# Fitting a nanobody to TadD

A surface of small, nonpolar side chains interspersed with charged ones poses a double problem: a binder must cover the nonpolar parts without stranding polar groups away from water. Such a site lies across helices and loops of the Flp pilus assembly protein TadD from Hyphomicrobiales, and the binder here is a nanobody (VHH). All structures are modelled, and every outcome is a computed estimate of interface quality that no experiment has confirmed.

The target sequence, possibly one domain of TadD: MRERISHALGRDADEKALRDALKQRPDNVDAAIPLARGLLMRESPDEALEVLDNILLAAPGDVRALNAKGVVLDHEGRHHEAQTLYRQALATDPENPMLSNNLKLSLALEGKRQNGNPDPQLQADGRHAPYR

The starting nanobody: QVQLQESGGGLVQPGGSLRLSCAASGRLTGIESTSWFRQAPGKEREFVAVAFVIGDSTFYADSVQGRFTVSRDDAKNTVYLQMNSLKPEDTAVYYCAILDDDPDGGVSVYWGQGTQVTVSA

Backbone model:
């Protein structure tokens, strides 16, 4: 069993601080990224996307927000949408190897789904984070 | 094959304006975005502005927000950077870049040769 009680309490306090920082400055990418990551790890991808979408309304070309949203979308199997965001981030930072690698990974993940691989339930491991 | 040529740079006094142009020639598959970057002497190249084709949105570096405007003329395959309220710290070589879709889903980046902008009293 994970350390849910202790982690949840600490996670809630960190989350409140991050949400407060976003209320103070809605374009605060430094707060939005760790908040979205925490939401994805708690299996709340729709809320993670909402946080990132609010950043992108204020800063449509922000590389970190675009990349983070792409990662959330890839975790959810929405690979084509993720690829669009990685390409947009590359427009701002065209020599960034992380973005190029994420685009290549997303293309490979989409190819595995399309090539008739049975649709395994990857809900716990649909995240890009290692879990084995 | 794909070539980008910037023009419109020059010497201008603080508070002045310049308009840069970037004309593309050659075969492009599907332009995702056009961007402007700059490199001042002794510094790394930095992002200035981007115009995205899908969504017709723009994004600017904090240092130029409100002073620079990027726009496109698709009929001429040309992108523009209107620079107003120029400051000495805007002095740099300005480069345009195009992100073009590859047929396999990847992207190719094309860079221009650069145009000098100098802002000095």
């Amino acid at each position: 069993m994970r350390e849910r009680i202790s982690h949840a309490l600490g996670r809630d306090a960190d989350e409140k601080a991050l949400r407060d920082a976003l209320k103070q400055r809605p374009d605060n990418v430094d707060a939005a990224i760790p908040l979205a990551r925490g939401l994805l790890m708690r299996e709340s991808p729709d809320e993670a996307l909402e946080v990132l979408d609010n950043i992108l309304l204020a800063a449509p070309g922000d590389v970190r927000a675009l990349n983070a949203k792409g990662v959330v979308l890839d975790h959810e199997g929405r690979h084509h949408e993720a690829q669009t965001l990685y390409r947009q981030a590359l427009a701002t930072d065209p020599e960034n190897p992380m973005l190029s690698n994420n685009l290549k990974l997303s293309l490979a993940l989409e190819g595995k789904r399309q090539n008739g691989n049975p649709d395994p339930q990857l809900q716990a491991d649909g995240r890009h984070a290692p879990y084995r | 094959q794909v070539q980008l040529q910037e023009s419109g740079g020059g010497l201008v006094q603080p508070g002045g304006s310049l308009r840069l142009s970037c004309a593309a020639s050659g075969r492009l598959t599907g332009i995702e975005s056009t961007s402007w970057f700059r490199q001042a002497p002794g510094k790394e190249r930095e992002f200035v502005a981007v115009a995205f084709v899908i969504g017709d949105s723009t994004f600017y570096a904090d240092s130029v927000q409100g002073r620079f405007t990027v726009s496109r003329d698709d009929a001429k395959n040309t992108v523009y950077l209107q620079m107003n309220s120029l400051k000495p710290e805007d002095t740099a070589v300005y480069y345009c870049a195009i992100l073009d879709d590859d047929p396999d889903g990847g992207v190719s980046v094309y860079w221009g040769q650069g145009t000098q902008v100098t802002v000095s009293a």

Numbering runs sequentially along each chain, not by an antibody scheme. Mutations are all in the binder, and each mutant is built from and compared with the current lead, the best design so far.

At the outset, the binder's CDR3 lies against target Arg87 and its neighbours, CDR1 reaches Arg87 and Ala91, and CDR2 meets the loop around Gly61. Framework residues Phe37, Phe47 and Trp111 cover target Thr92 and Pro94.

## Tryptophan in place of Val107

Tryptophan in place of Val107, in CDR3, is predicted to impair binding severely. The valine rests against target Arg87 and Leu103, whereas the mutant has no reliable docked position. The indole is probably too large for this space.

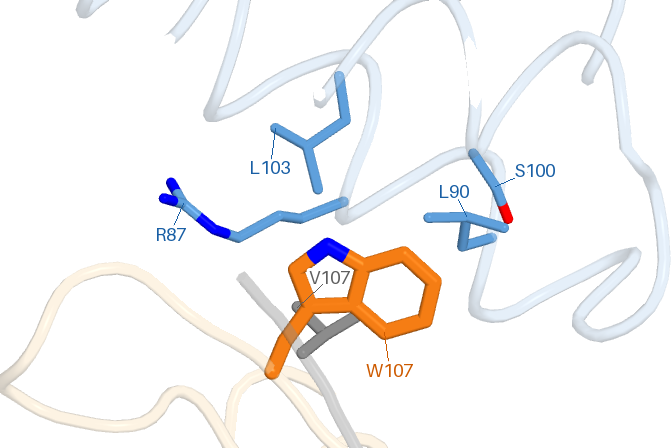
Tryptophan (new, orange) replaces Val107 (old, gray), overlaid on the earlier pose beside target Arg87, Leu90, Ser100 and Leu103 (blue). In every panel, a dashed line is a polar contact in that particular model; the text goes by what most predictions agree on, which may be fewer bonds.

## Tryptophan in place of Asp104

With tryptophan in place of Asp104, in CDR3, predicted binding is greatly reduced. Aspartate only grazes target Leu107, yet the mutant cannot be placed with confidence. So slight a contact does not explain the loss; the loop's shape may be affected.

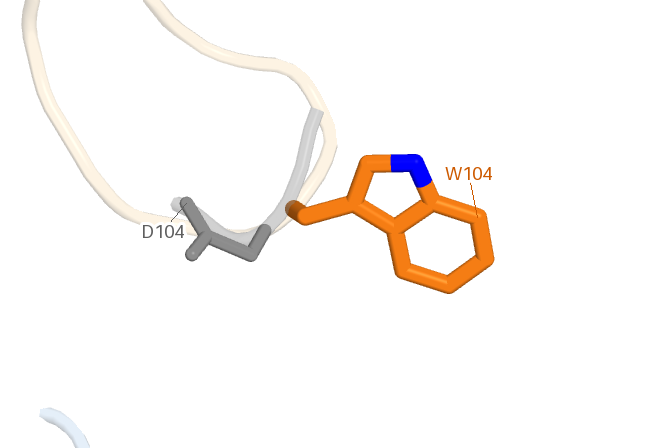
Tryptophan replaces Asp104, overlaid on the earlier pose, with no target residue near enough to show.

## Valine in place of Leu99

Valine in place of Leu99, also in CDR3, is predicted to be very harmful. Leucine nestles against target Arg87, Leu90 and Ala91, and no dependable complex emerges without it. Valine is nonpolar too, but likely too short to span these residues.

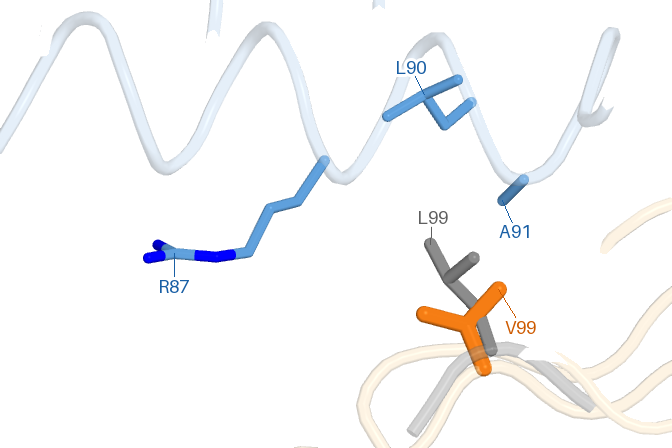
Valine replaces Leu99, overlaid on the earlier pose near target Arg87, Leu90 and Ala91.

## Asparagine in place of Gly30 and Asp101

Asparagine in place of both Gly30 (CDR1) and Asp101 (CDR3) is predicted to improve binding. Position 30 has no lasting target contact before or after. At 101, a salt bridge to target Arg87 becomes a hydrogen bond, while binder Phe52 and Phe59 lose contact with target Gly61 and Ala59, respectively.

These contacts do not explain the gain, and neither mutation can be credited alone, but the salt bridge appears dispensable. This mutant becomes the current lead.

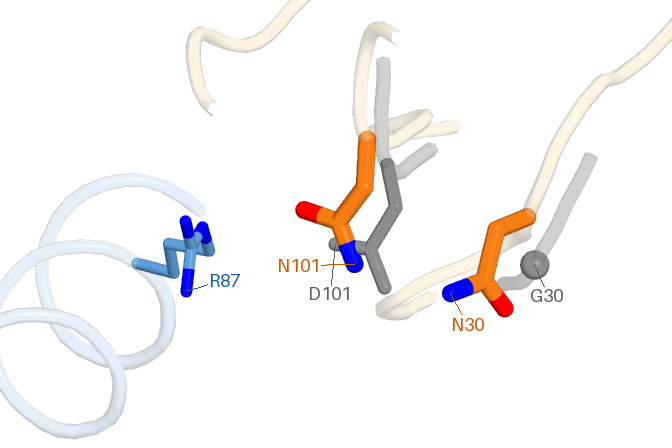
Asparagines replace Gly30 and Asp101, shown with target Arg87.

## Valine in place of Ser35

A mutant with valine in place of Ser35, in CDR1, comes out far behind in the prediction. The serine hydrogen-bonds to the backbone of target Ala91; with valine, the docking is uncertain. Losing the hydroxyl may leave that backbone group without a partner, and the added bulk may crowd it.

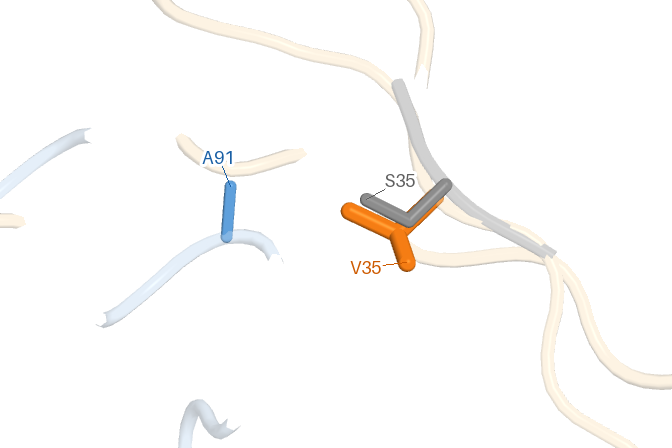
Valine replaces Ser35, overlaid on the earlier pose beside target Ala91.

## Leucine in place of Gly106

Leucine in place of Gly106, in CDR3, is predicted to boost binding. Glycine merely brushes target Leu107, whereas leucine lies against Leu103, Lys104 and Leu107. Covering this largely nonpolar helical patch plausibly outweighs the contact that binder Val107 loses with Leu103. Leu106 joins the current lead.

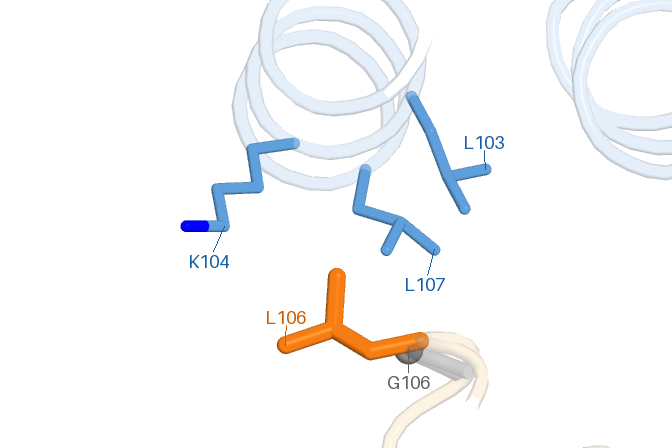
Leucine replaces Gly106 against target Leu103, Lys104 and Leu107.

## Tryptophan in place of Asp104, alongside Leu106

On this background, tryptophan in place of Asp104 is predicted to diminish binding sharply. Again a marginal contact with target Leu107 gives way to an unsettled complex, so the nearby leucine does not make the indole tolerable.

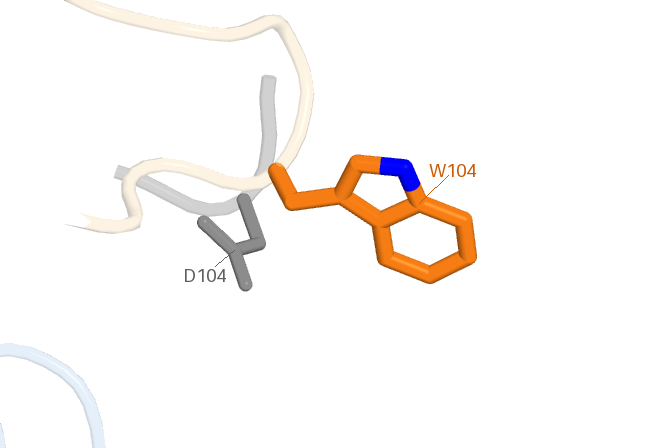
Tryptophan replaces Asp104, overlaid on the earlier pose, with the target too distant to draw.

## Alanine in place of Asp104, threonine in place of Val109

Alanine in place of Asp104 and threonine in place of Val109, both in CDR3, are together predicted to be harmful. Alanine still skims target Leu107, and threonine still meets Pro94. A hydroxyl may suit the proline ring less than a methyl does, or the loop may favor aspartate; the pair cannot separate these possibilities.

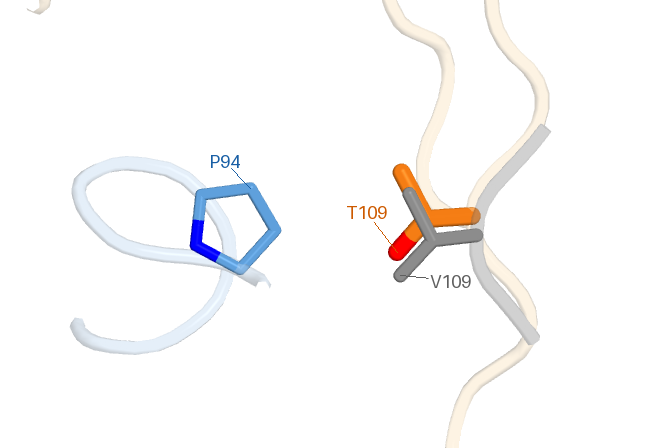
Threonine replaces Val109 beside target Pro94.

## Isoleucine in place of Phe52

Predicted binding is much reduced with isoleucine in place of Phe52, in CDR2. The ring contacts target Gln88 and Ala91 in the current lead, and the mutant finds no convincing orientation. A branched chain probably cannot reproduce that broad, flat surface.

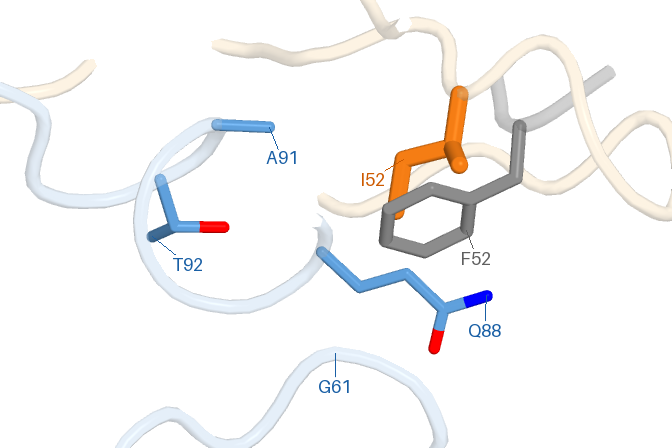
Isoleucine replaces Phe52 near target Gly61, Gln88, Ala91 and Thr92.

## Leucine in place of Phe59

Leucine in place of Phe59, in CDR2, is predicted to be harmless. Phenylalanine spans target Ala59, Pro60 and Gly61, while leucine reaches only Gly61, suggesting that the wider coverage adds little. With no gain, Phe59 stays.

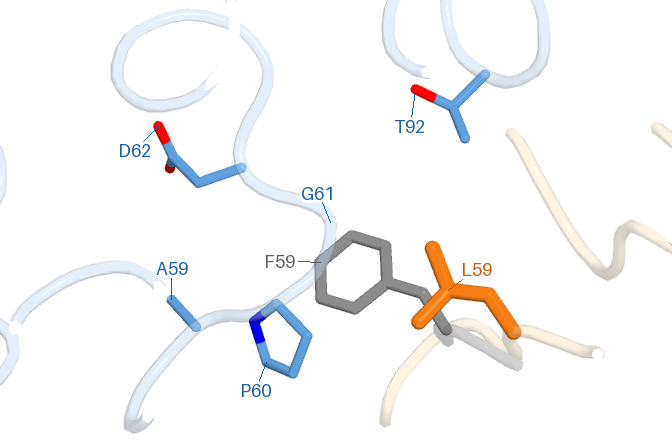
Leucine replaces Phe59 near target Ala59, Pro60, Gly61, Asp62 and Thr92.

## Serine in place of Gly105

Serine in place of Gly105, in CDR3, is predicted to impair binding greatly. The glycine backbone hydrogen-bonds to target Arg87, and the mutant yields no trustworthy complex. Serine has the same backbone atoms, so its side chain may clash or disfavor the required loop conformation.

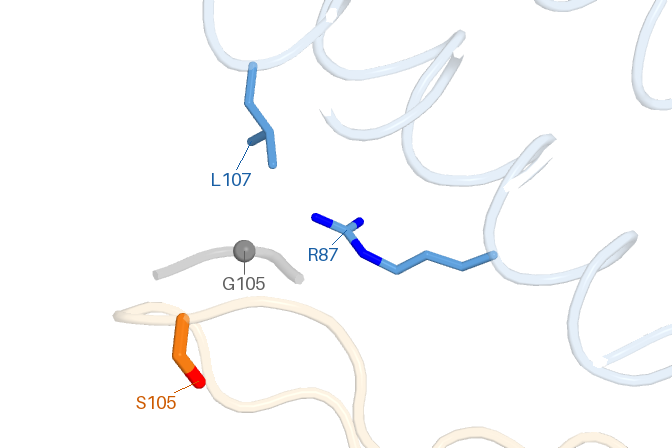
Serine replaces Gly105, overlaid on the earlier pose near target Arg87 and Leu107.

## Alanine in place of Ser33

Alanine in place of Ser33, in CDR1, is predicted to be helpful. Both residues make only glancing contact with target Ala91, and binder Phe52 loses its contact there, so the interface offers no clear explanation. The mutant takes over as the current lead.

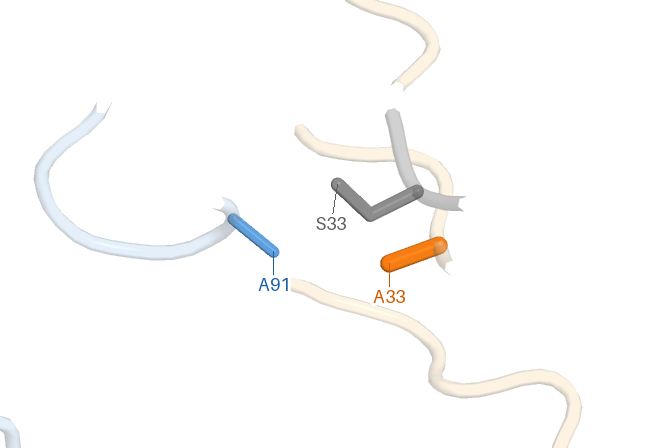
Alanine replaces Ser33 beside target Ala91.

## Lysine in place of Thr29

With lysine in place of Thr29, in CDR1, predicted binding is essentially unchanged. Neither residue holds a target contact, so the added charge presumably stays in water. Thr29 is retained.

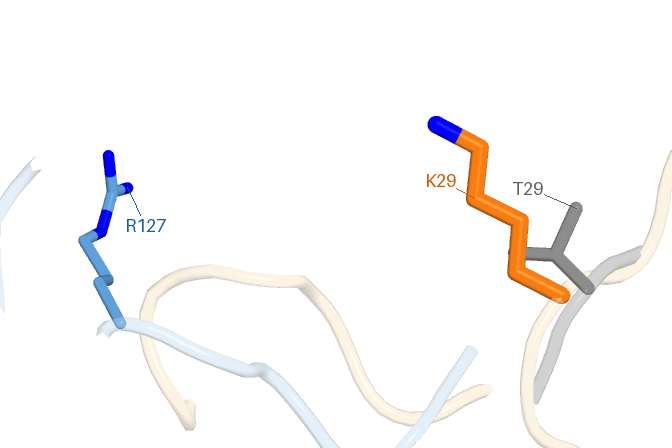
Lysine replaces Thr29, shown with target Arg127.

## Asparagine in place of Asp56

Asparagine in place of Asp56, in CDR2, leaves predicted binding about the same. Neither acid nor amide engages the target consistently, which may be why the charge matters little. The current lead stands.

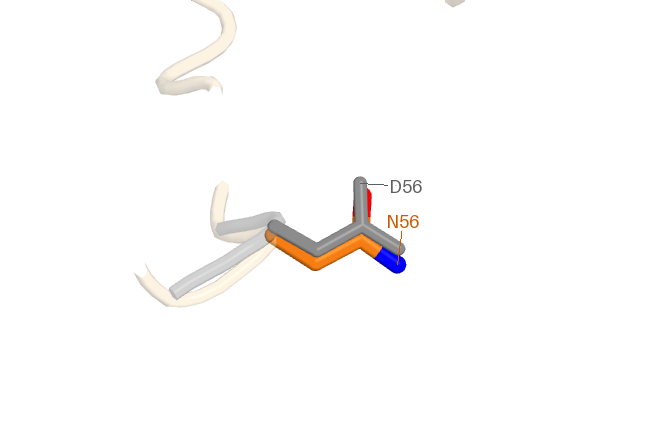
Asparagine replaces Asp56, with no target residue close enough to draw.

## Isoleucine in place of Asn30 and Phe52

Isoleucine in place of both Asn30 and Phe52 comes out far behind in the prediction. Position 30 still has no stable contact, while position 52 keeps target Gln88 but loses Gly61. The binder shifts, bringing its Val50 onto target Ala91 and drawing its Phe59 off Ala59 and Asp62. Because Ile52 alone was very damaging earlier, it is the likelier cause, although Ile30 may contribute.

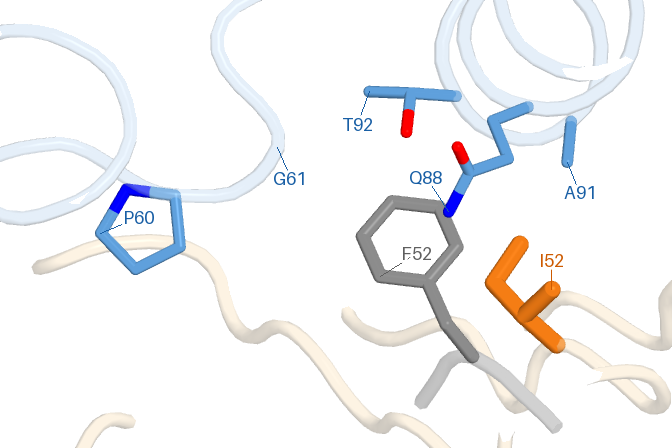
Isoleucine replaces Phe52 near target Pro60, Gly61, Gln88, Ala91 and Thr92.

## The resulting design

The best design carries Asn30, Ala33, Asn101 and Leu106. It is confidently modelled and far ahead of the start in predicted binding, although Asn101 no longer shows a steady contact with target Arg87.

Its sequence: QVQLQESGGGLVQPGGSLRLSCAASGRLTNIEATSWFRQAPGKEREFVAVAFVIGDSTFYADSVQGRFTVSRDDAKNTVYLQMNSLKPEDTAVYYCAILDNDPDGLVSVYWGQGTQVTVSA

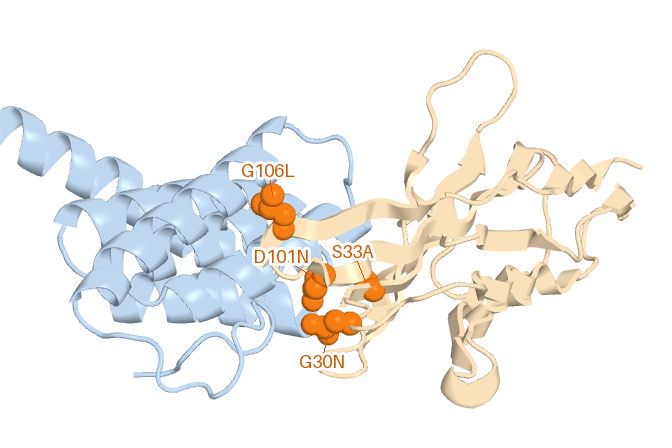
The final complex, with TadD pale blue, the nanobody pale orange and side chains that differ from the start as orange spheres.

## What TadD asks of a binder

The predictions favor close fit along the target helix bearing Arg87 and Ala91. The binder needs leucine's reach at 99, a compact valine at 107, glycine at 105 for the backbone hydrogen bond, serine's hydroxyl at 35 and an aromatic ring at 52. Leucine at 106 extends nonpolar coverage to target Leu103 and Leu107. Binder Phe37, Phe47, Val109 and Trp111 cover target Thr92 and Pro94, though none is tested alone.

Alanine is favored over serine at 33, and the asparagines at 30 and 101 are supported as a pair. Positions 29, 56 and 59 tolerate the replacements tried. The predictions argue against tryptophan at 104 or 107, valine at 35 or 99, isoleucine at 52, serine at 105, and Ala104 combined with Thr109.